Editing a nanobody against a phage ribonuclease H, variant by variant

The target is a ribonuclease H from an unclassified member of the Caudoviricetes, and the binder is a nanobody. Residues are numbered sequentially along each chain as shown.

Target sequence: MRLIDFKKMLKENTRNIEIYCDGAIKGVRSKGTKYGGIGIIPVQEDLFDYISIPYIGKDLTNNKLEMLAVLFTILFSLEVSQEYKGKTNINIKSDSEYTVNGYNKNLDKWINQGWKNYSGADVKNKELWQLIERVKYYLNRNRNKYYVNLQWTKGHDNEKYNELADEYAVKAKMEAYEDNDSAFSIEYAIDKANKFITKLEKKEVL

Starting nanobody: QVQLVESGGGLVQAGGSLRLSCAASGSFVEYSPMGWYRQAPGKQRELVAAISAPNNTKYADSVKGRFTLSRDNAKNTVYLQMNSLKPEDTAVYYCNVKRGRDYWGQGTQVTVSS

Predicted complex (target, then binder):
Amino acid sequence: MRLIDFKKMLKENTRNIEIYCDGAIKGVRSKGTKYGGIGIIPVQEDLFDYISIPYIGKDLTNNKLEMLAVLFTILFSLEVSQEYKGKTNINIKSDSEYTVNGYNKNLDKWINQGWKNYSGADVKNKELWQLIERVKYYLNRNRNKYYVNLQWTKGHDNEKYNELADEYAVKAKMEAYEDNDSAFSIEYAIDKANKFITKLEKKEVL
Amino acid sequence: QVQLVESGGGLVQAGGSLRLSCAASGSFVEYSPMGWYRQAPGKQRELVAAISAPNNTKYADSVKGRFTLSRDNAKNTVYLQMNSLKPEDTAVYYCNVKRGRDYWGQGTQVTVSS
Repeated sequence: MRLIDFKKMLKENTRNIEIYCDGAIKGVRSKGTKYGGIGIIPVQEDLFDYISIPYIGKDLTNNKLEMLAVLFTILFSLEVSQEYKGKTNINIKSDSEYTVNGYNKNLDKWINQGWKNYSGADVKNKELWQLIERVKYYLNRNRNKYYVNLQWTKGHDNEKYNELADEYAVKAKMEAYEDNDSAFSIEYAIDKANKFITKLEKKEVL
Repeated sequence: QVQLVESGGGLVQAGGSLRLSCAASGSFVEYSPMGWYRQAPGKQRELVAAISAPNNTKYADSVKGRFTLSRDNAKNTVYLQMNSLKPEDTAVYYCNVKRGRDYWGQGTQVTVSS
């Protein structure tokens, strides 16, 4: 099969999936351990079930949880789309302006500035942003098969799914608080994401 | 990508108990919903219980209060504790993981005698 015929087939079999995600945190004003969660809610119920992931650590922030919510939404969407015989448009709704603007606008600036702020210190959340950069680079090389559209929302357009994403994030947060051993660290999440992206890169079709 | 190994089935008298286990392997399995379905002869496969992280469980009405589903994320294993078993619980029980499609184990027979 010629490359042009393959690309035509992918375009003719394009699907759209829609996912809402959210983060929640407890203990932000505390100097001690913080408890958090993310919720990931696909609108197409046969895509994957609703996901709640509990997090724990002194280094948790709301912005880190919102970044993890988007990151894992992309990774789960890629996982379930691997065997689809067409192009998948992955439409993600997040209420985090920080995450949406970072993903859509600020990454190029941070890369060009060597990941340093004006004082010479590392850009905040550098490690997580570099992981997201790695994912975006993979998506760019595979744009005939995958496209991620990350959009900001106040939750007014589809109140049901935005409420579910919040609900599942809050459930995960409370589980982390009530049973610390059920929760994951950010370091664990980064390790799992890196390993998964490595597997994606090894399967890349050029 | 996902492999599932079930164990714990067998023959038990009505009113008795069994504990089913399902060990899963694969990328991000600890974040994927897992559960148990069952299929009696001549009937459709039906959901028994499902769990996602954290402890977000749902049960079929016919088993609520009698069955308890739990998950050990360190071992990527789910357990179905089945108490107060009835003859109508007799079926092949299948472990399931949902990752864009359903992954199934081979099934384990549960037989509840009167």

Every structure and every ranking here was computed, not measured in a laboratory, so whether any of these designs really binds is unknown.

We began in the binder's third loop with K98T. The original K98 rested against D49 of the target, an acidic residue. The variant ranked about the same as the starting design, so the start stayed in place. T98 was modelled against the same D49. The swap gave up a positive charge facing a negative one, but K98 had no modelled salt bridge there, which may be why little changed.

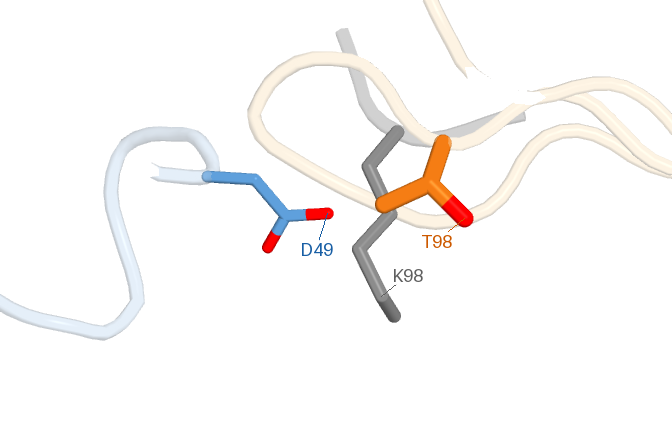
Close-up of K98T, with the old side chain in gray, the new one in orange and target residue D49 in blue. Dashes in these pictures mark polar contacts in a single prediction; a bond that most other predictions lack is treated as absent in the text.

The second variant carried two swaps in the first loop, F28K and E30N. F28 sat among target residues F72, L75, F76, K192 and F196, a largely greasy patch. Its neighbor E30 touched F184, hydrogen-bonded to Y188 and formed a salt bridge with K192. The pair ranked worse, and the start was kept. Neither new side chain could be placed reliably. A charged lysine probably suits that greasy patch poorly, but the two swaps came together and the loss can't be divided between them.

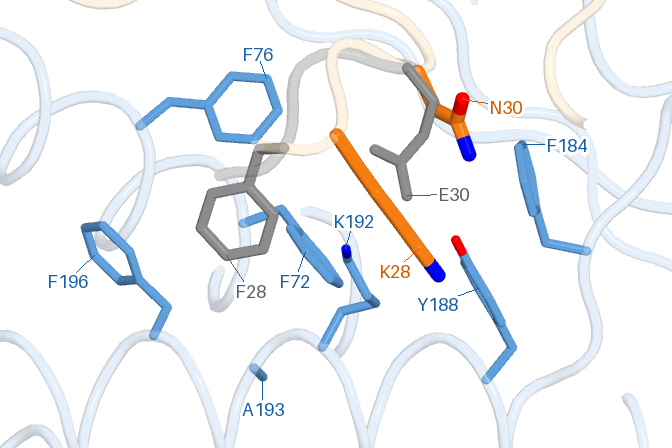
F28K and E30N laid onto the earlier design's pose, with target residues F72, F76, F184, Y188, K192, A193 and F196.

Back in the third loop, we looked at R99S with D102E. R99 made a salt bridge with target E79, while D102 had no lasting contact with the target. This variant ranked about the same, and again the start stood. S99 came only loosely near target Y50, E102 touched nothing steadily, and the binder shifted its pose. The salt bridge disappeared without a visible penalty, which suggests it was contributing little to the predicted binding.

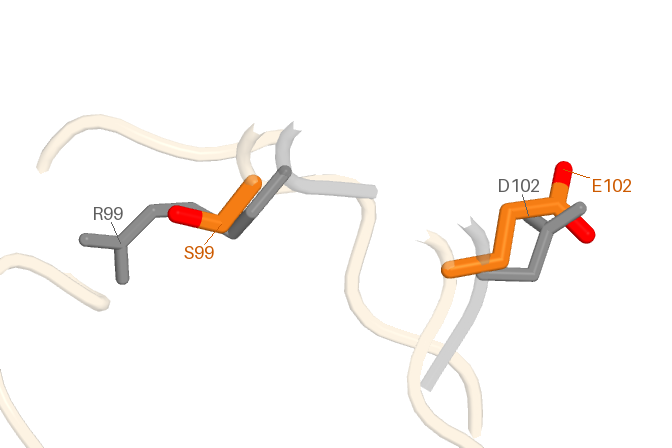
R99S and D102E, with the old binder laid onto the new pose; no target residue is close enough to be drawn.

The same position was then given a large aromatic side chain, R99W. In the starting design, to repeat, R99 dealt only with E79. This variant ranked far better and became the best design so far. W99 spread over target residues F48, I51, F76 and V80 while also hydrogen-bonding to E79. Since this was a single swap, the credit is its own: the likely reason is that a broad, greasy ring covers a greasy surface that arginine had left untouched.

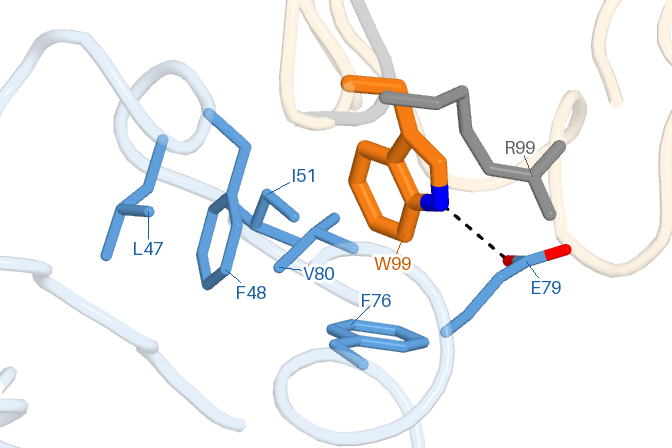
Close-up of R99W, with target residues L47, F48, I51, F76, E79 and V80.

With W99 in place, the next variant combined A53L in the second loop with G100L in the third. A53 was only loosely near target S52. G100 used its backbone to hydrogen-bond with the backbone of target L47. The result ranked far worse, so the W99 design was carried on. Neither leucine settled into a dependable position, so the contacts can't tell us why, or which swap did the harm.

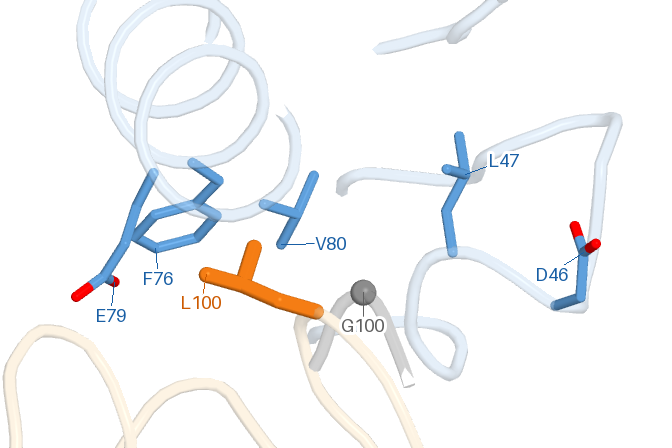
G100L laid onto the earlier design's pose, with target residues D46, L47, F76, E79 and V80.

Then came N55Q and W99Y together. N55, in the second loop, was loosely near target residues E175, D179 and S182; W99 had the wide greasy contact just described. The variant ranked far worse and was dropped. Y99 kept the hydrogen bond to E79 but lost the rest of the patch, Q55 found no steady partner, and the pose moved. Tyrosine's smaller, more polar ring may simply cover less greasy surface, though N55Q could have contributed.

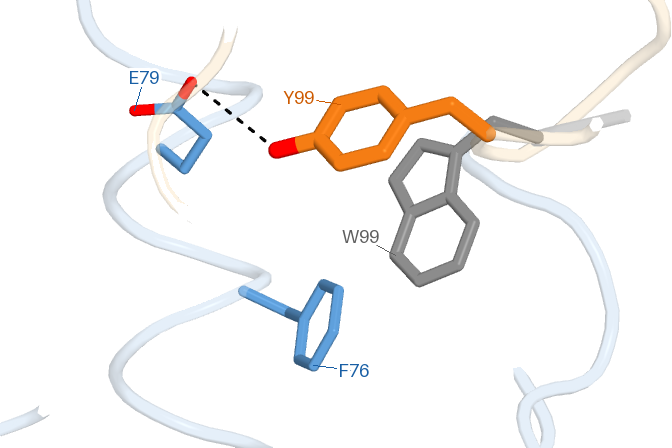
Close-up of W99Y, with the old binder laid onto the new pose and target residues F76 and E79.

S32F was a single swap in the first loop. S32 had no steady contact with the target, so on paper there was little to lose. It ranked far worse, and the best design so far did not change. F32 did reach target I51 and F76, but the pose shifted and neighboring contacts went, including that of Y31 with F72. W99 already occupied those same two target residues, so crowding between two bulky rings is a reasonable guess.

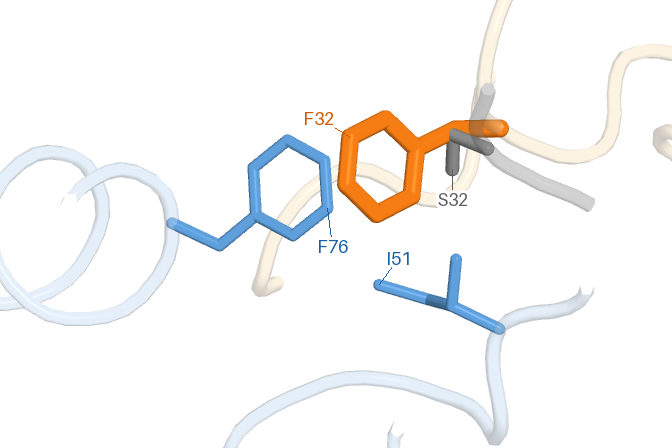
Close-up of S32F, with target residues I51 and F76.

The following variant used S32F again, this time with W99M. So the silent S32 became aromatic, while the tryptophan covering F48, I51, F76, E79 and V80 became a slimmer, flexible side chain. This one ranked better and became the new best. F32 now lay against target F48, I51, F76 and V80, nearly the whole patch that W99 had held, and M99 kept only E79. Set beside the previous variant, this suggests that the greasy patch has room for one large ring, and that F32 can supply it once position 99 is slimmer.

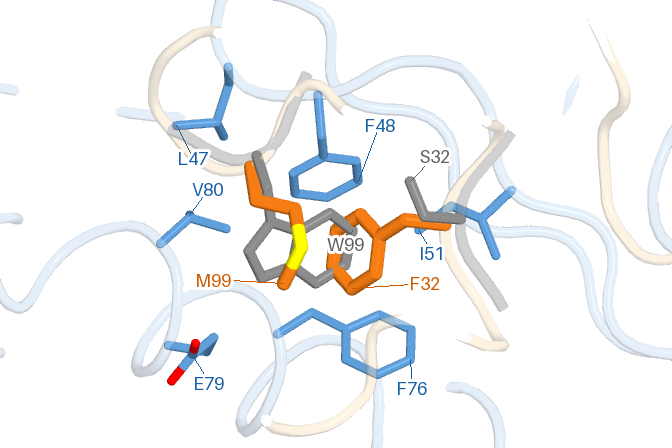
Close-up of W99M and S32F, with target residues L47, F48, I51, F76, E79 and V80.

From that design we tried Y31M. Y31 touched target residues I53, F76 and F184. The variant ranked far worse and was set aside. M31 turned to F72, F184 and K192 instead, the pose shifted, and K98 lost its hydrogen bond to the backbone of target E45. Methionine is greasy but not aromatic, so a flat ring may matter here.

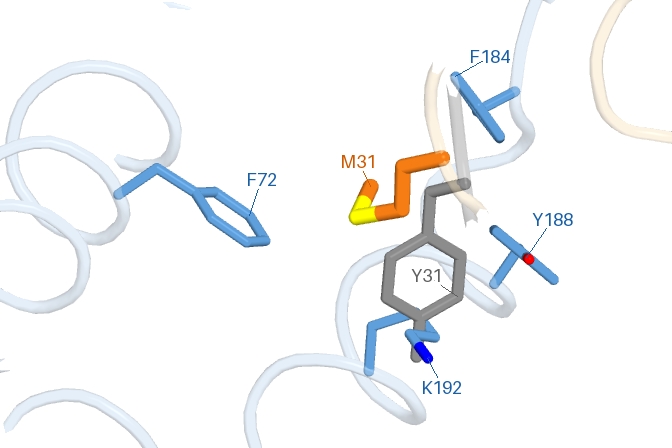
Close-up of Y31M, with the old binder laid onto the new pose and target residues F72, F184, Y188 and K192.

Y31 was changed again, now as Y31F alongside N55G. Y31 had the contacts just listed, and N55 was by this stage hydrogen-bonded to target E175. The pair ranked far worse, leaving the best design as it was. F31 actually kept all of the tyrosine's contacts and added Y188 and K192, whereas G55 touched nothing steadily. Glycine has no side chain with which to replace that hydrogen bond, which makes N55G the likelier culprit, but this variant alone can't prove it.

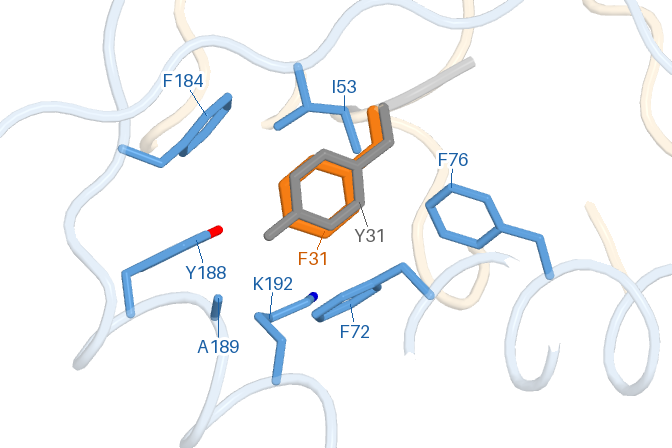
Close-up of Y31F, with target residues I53, F72, F76, F184, Y188, A189 and K192.

F28Q put a polar side chain, on its own, where F28 had been lying against F72, L75, F76, K192 and F196. It ranked far worse, and F28 was retained. Q28 had no trustworthy position in the model. Here there was no second swap to blame: the likely problem is a polar amide facing a mostly greasy patch.

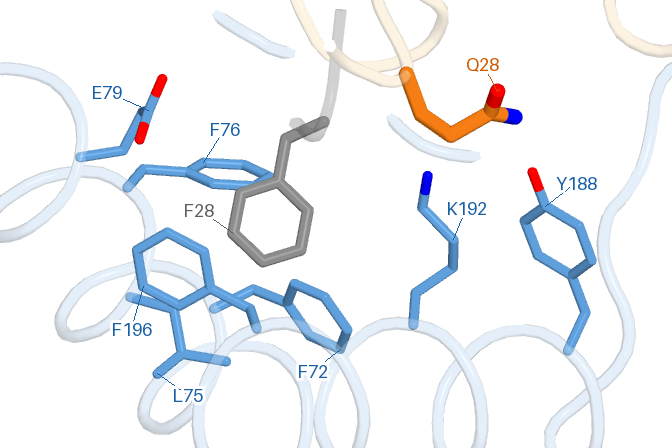
F28Q laid onto the earlier design's pose, with target residues F72, L75, F76, E79, Y188, K192 and F196.

F28Y was a gentler test of the same spot, keeping the ring and adding only a hydroxyl. The contacts at stake were the same five target residues. It too ranked far worse, and was not carried forward. Y28 held on to K192 and F196 but lost F72, L75 and F76, and E30 lost its contact with F184. The added polar group probably fits badly against those greasy residues.

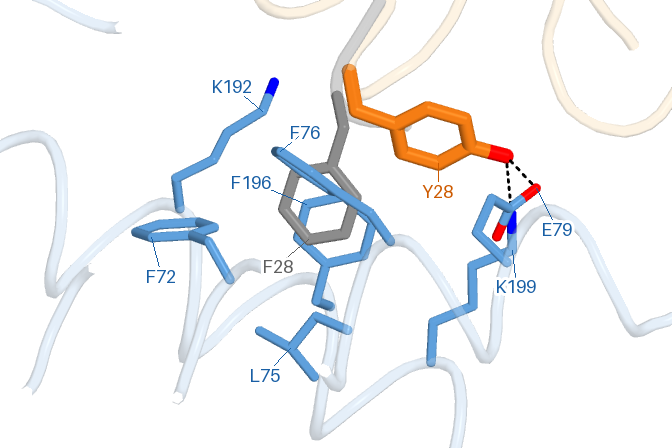
Close-up of F28Y, with target residues F72, L75, F76, E79, K192, F196 and K199.

Next, E30D was paired with F32S. E30 held F184, Y188 and the salt bridge to K192; F32 covered F48, I51, F76 and V80. The variant ranked far worse, so both original residues stayed. Neither replacement could be positioned with any certainty. Serine is too small and polar to replace a greasy ring, which could account for much of the loss, but the share due to the shorter acid at position 30 is unknown.

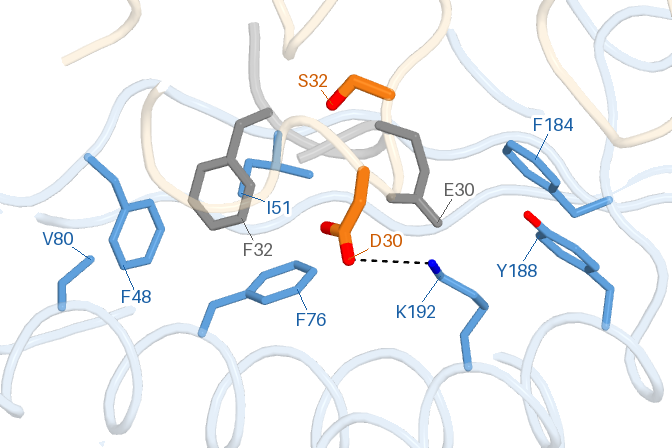
Close-up of E30D and F32S, with target residues F48, I51, F76, V80, F184, Y188 and K192.

E30R tested that acidic position alone, reversing the charge that had been paired with K192. It ranked far worse, and E30 was kept. R30 found a new salt bridge with target E79 but ended up near the positively charged K199, and the whole pose shifted. Like charges repel, so this lysine-bearing part of the target probably disfavors a positive side chain.

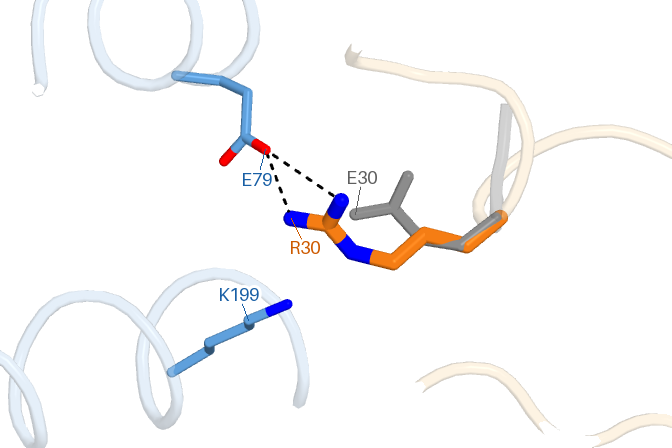
Close-up of E30R, with the old binder laid onto the new pose and target residues E79 and K199.

F28L came together with G100I. F28 had its usual greasy neighbors, and G100 its backbone hydrogen bond to L47. This pair ranked far worse, and the best design remained unchanged. L28 still reached L75, F76 and F196 but missed F72 and K192, while I100 touched V80 and no longer showed the bond to L47. Leucine is greasy but lacks the flat ring, a plausible weakness, though G100I may be equally responsible.

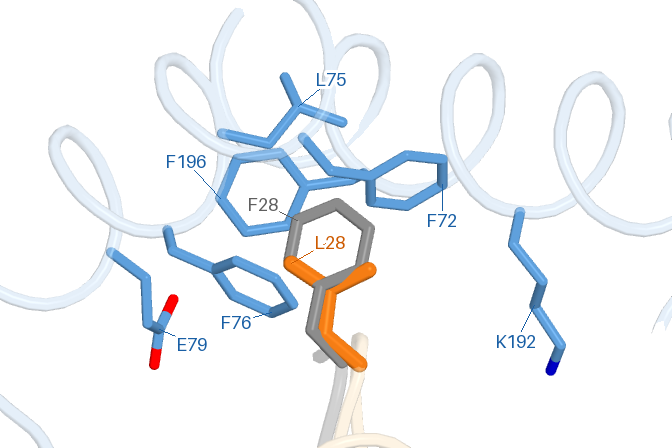
Close-up of F28L, with target residues F72, L75, F76, E79, K192 and F196.

Y31F then returned with a different partner, S52D in the second loop. Y31 touched I53, F76 and F184, and S52 had no steady contact with the target. The variant ranked better and became the new best. F31 again added Y188 and K192, and D52 gained a hydrogen bond to target Y50. N55 lost its bond to E175 here as well, so that loss alone can't explain the earlier failure with N55G. The new polar contact at D52 may have helped, but the two swaps were never separated.

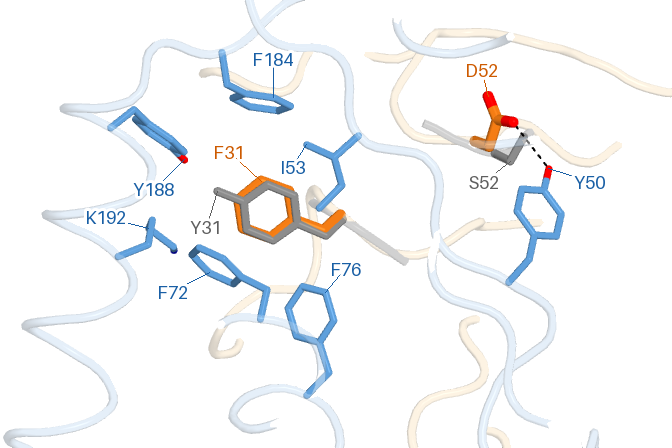
Close-up of Y31F and S52D, with target residues Y50, I53, F72, F76, F184, Y188 and K192.

That was the best design overall, ranking far better than the start. It carries Y31F, S32F, S52D and R99M.

Final nanobody: QVQLVESGGGLVQAGGSLRLSCAASGSFVEFFPMGWYRQAPGKQRELVAAIDAPNNTKYADSVKGRFTLSRDNAKNTVYLQMNSLKPEDTAVYYCNVKMGRDYWGQGTQVTVSS

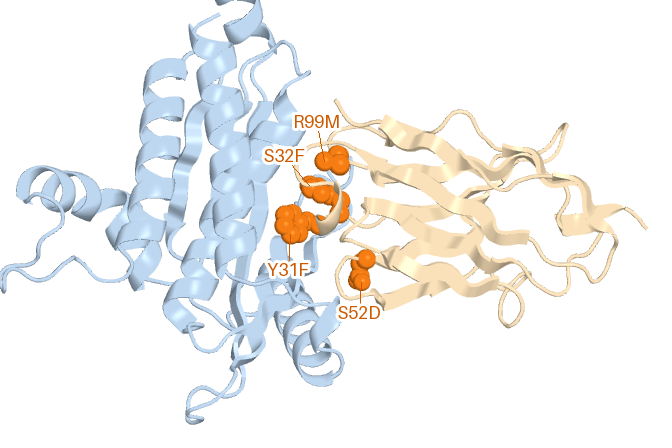
The whole final complex, target in pale blue and binder in pale orange, with the side chains that differ from the start as orange spheres.

So what does this target want, as far as the predictions go? They favor a greasy, aromatic first loop. Position 28 wants phenylalanine against F72, L75, F76 and F196; even tyrosine lost out. Position 31 favors an aromatic ring over methionine, and phenylalanine is acceptable in the right company. The patch of F48, I51, F76 and V80 wants one large ring, from position 32 or 99, but not both. Position 30 wants glutamate facing K192 and Y188, and a positive charge there should be avoided. Aspartate at 52 looks useful beside Y50. Glycine at 100 is best left alone, as both bulkier replacements sat in losing pairs, and changes at N55 remain a doubtful bet for the same reason. K98 gained contacts with E45 and D49 as the design improved, so its early tolerance of threonine may no longer hold.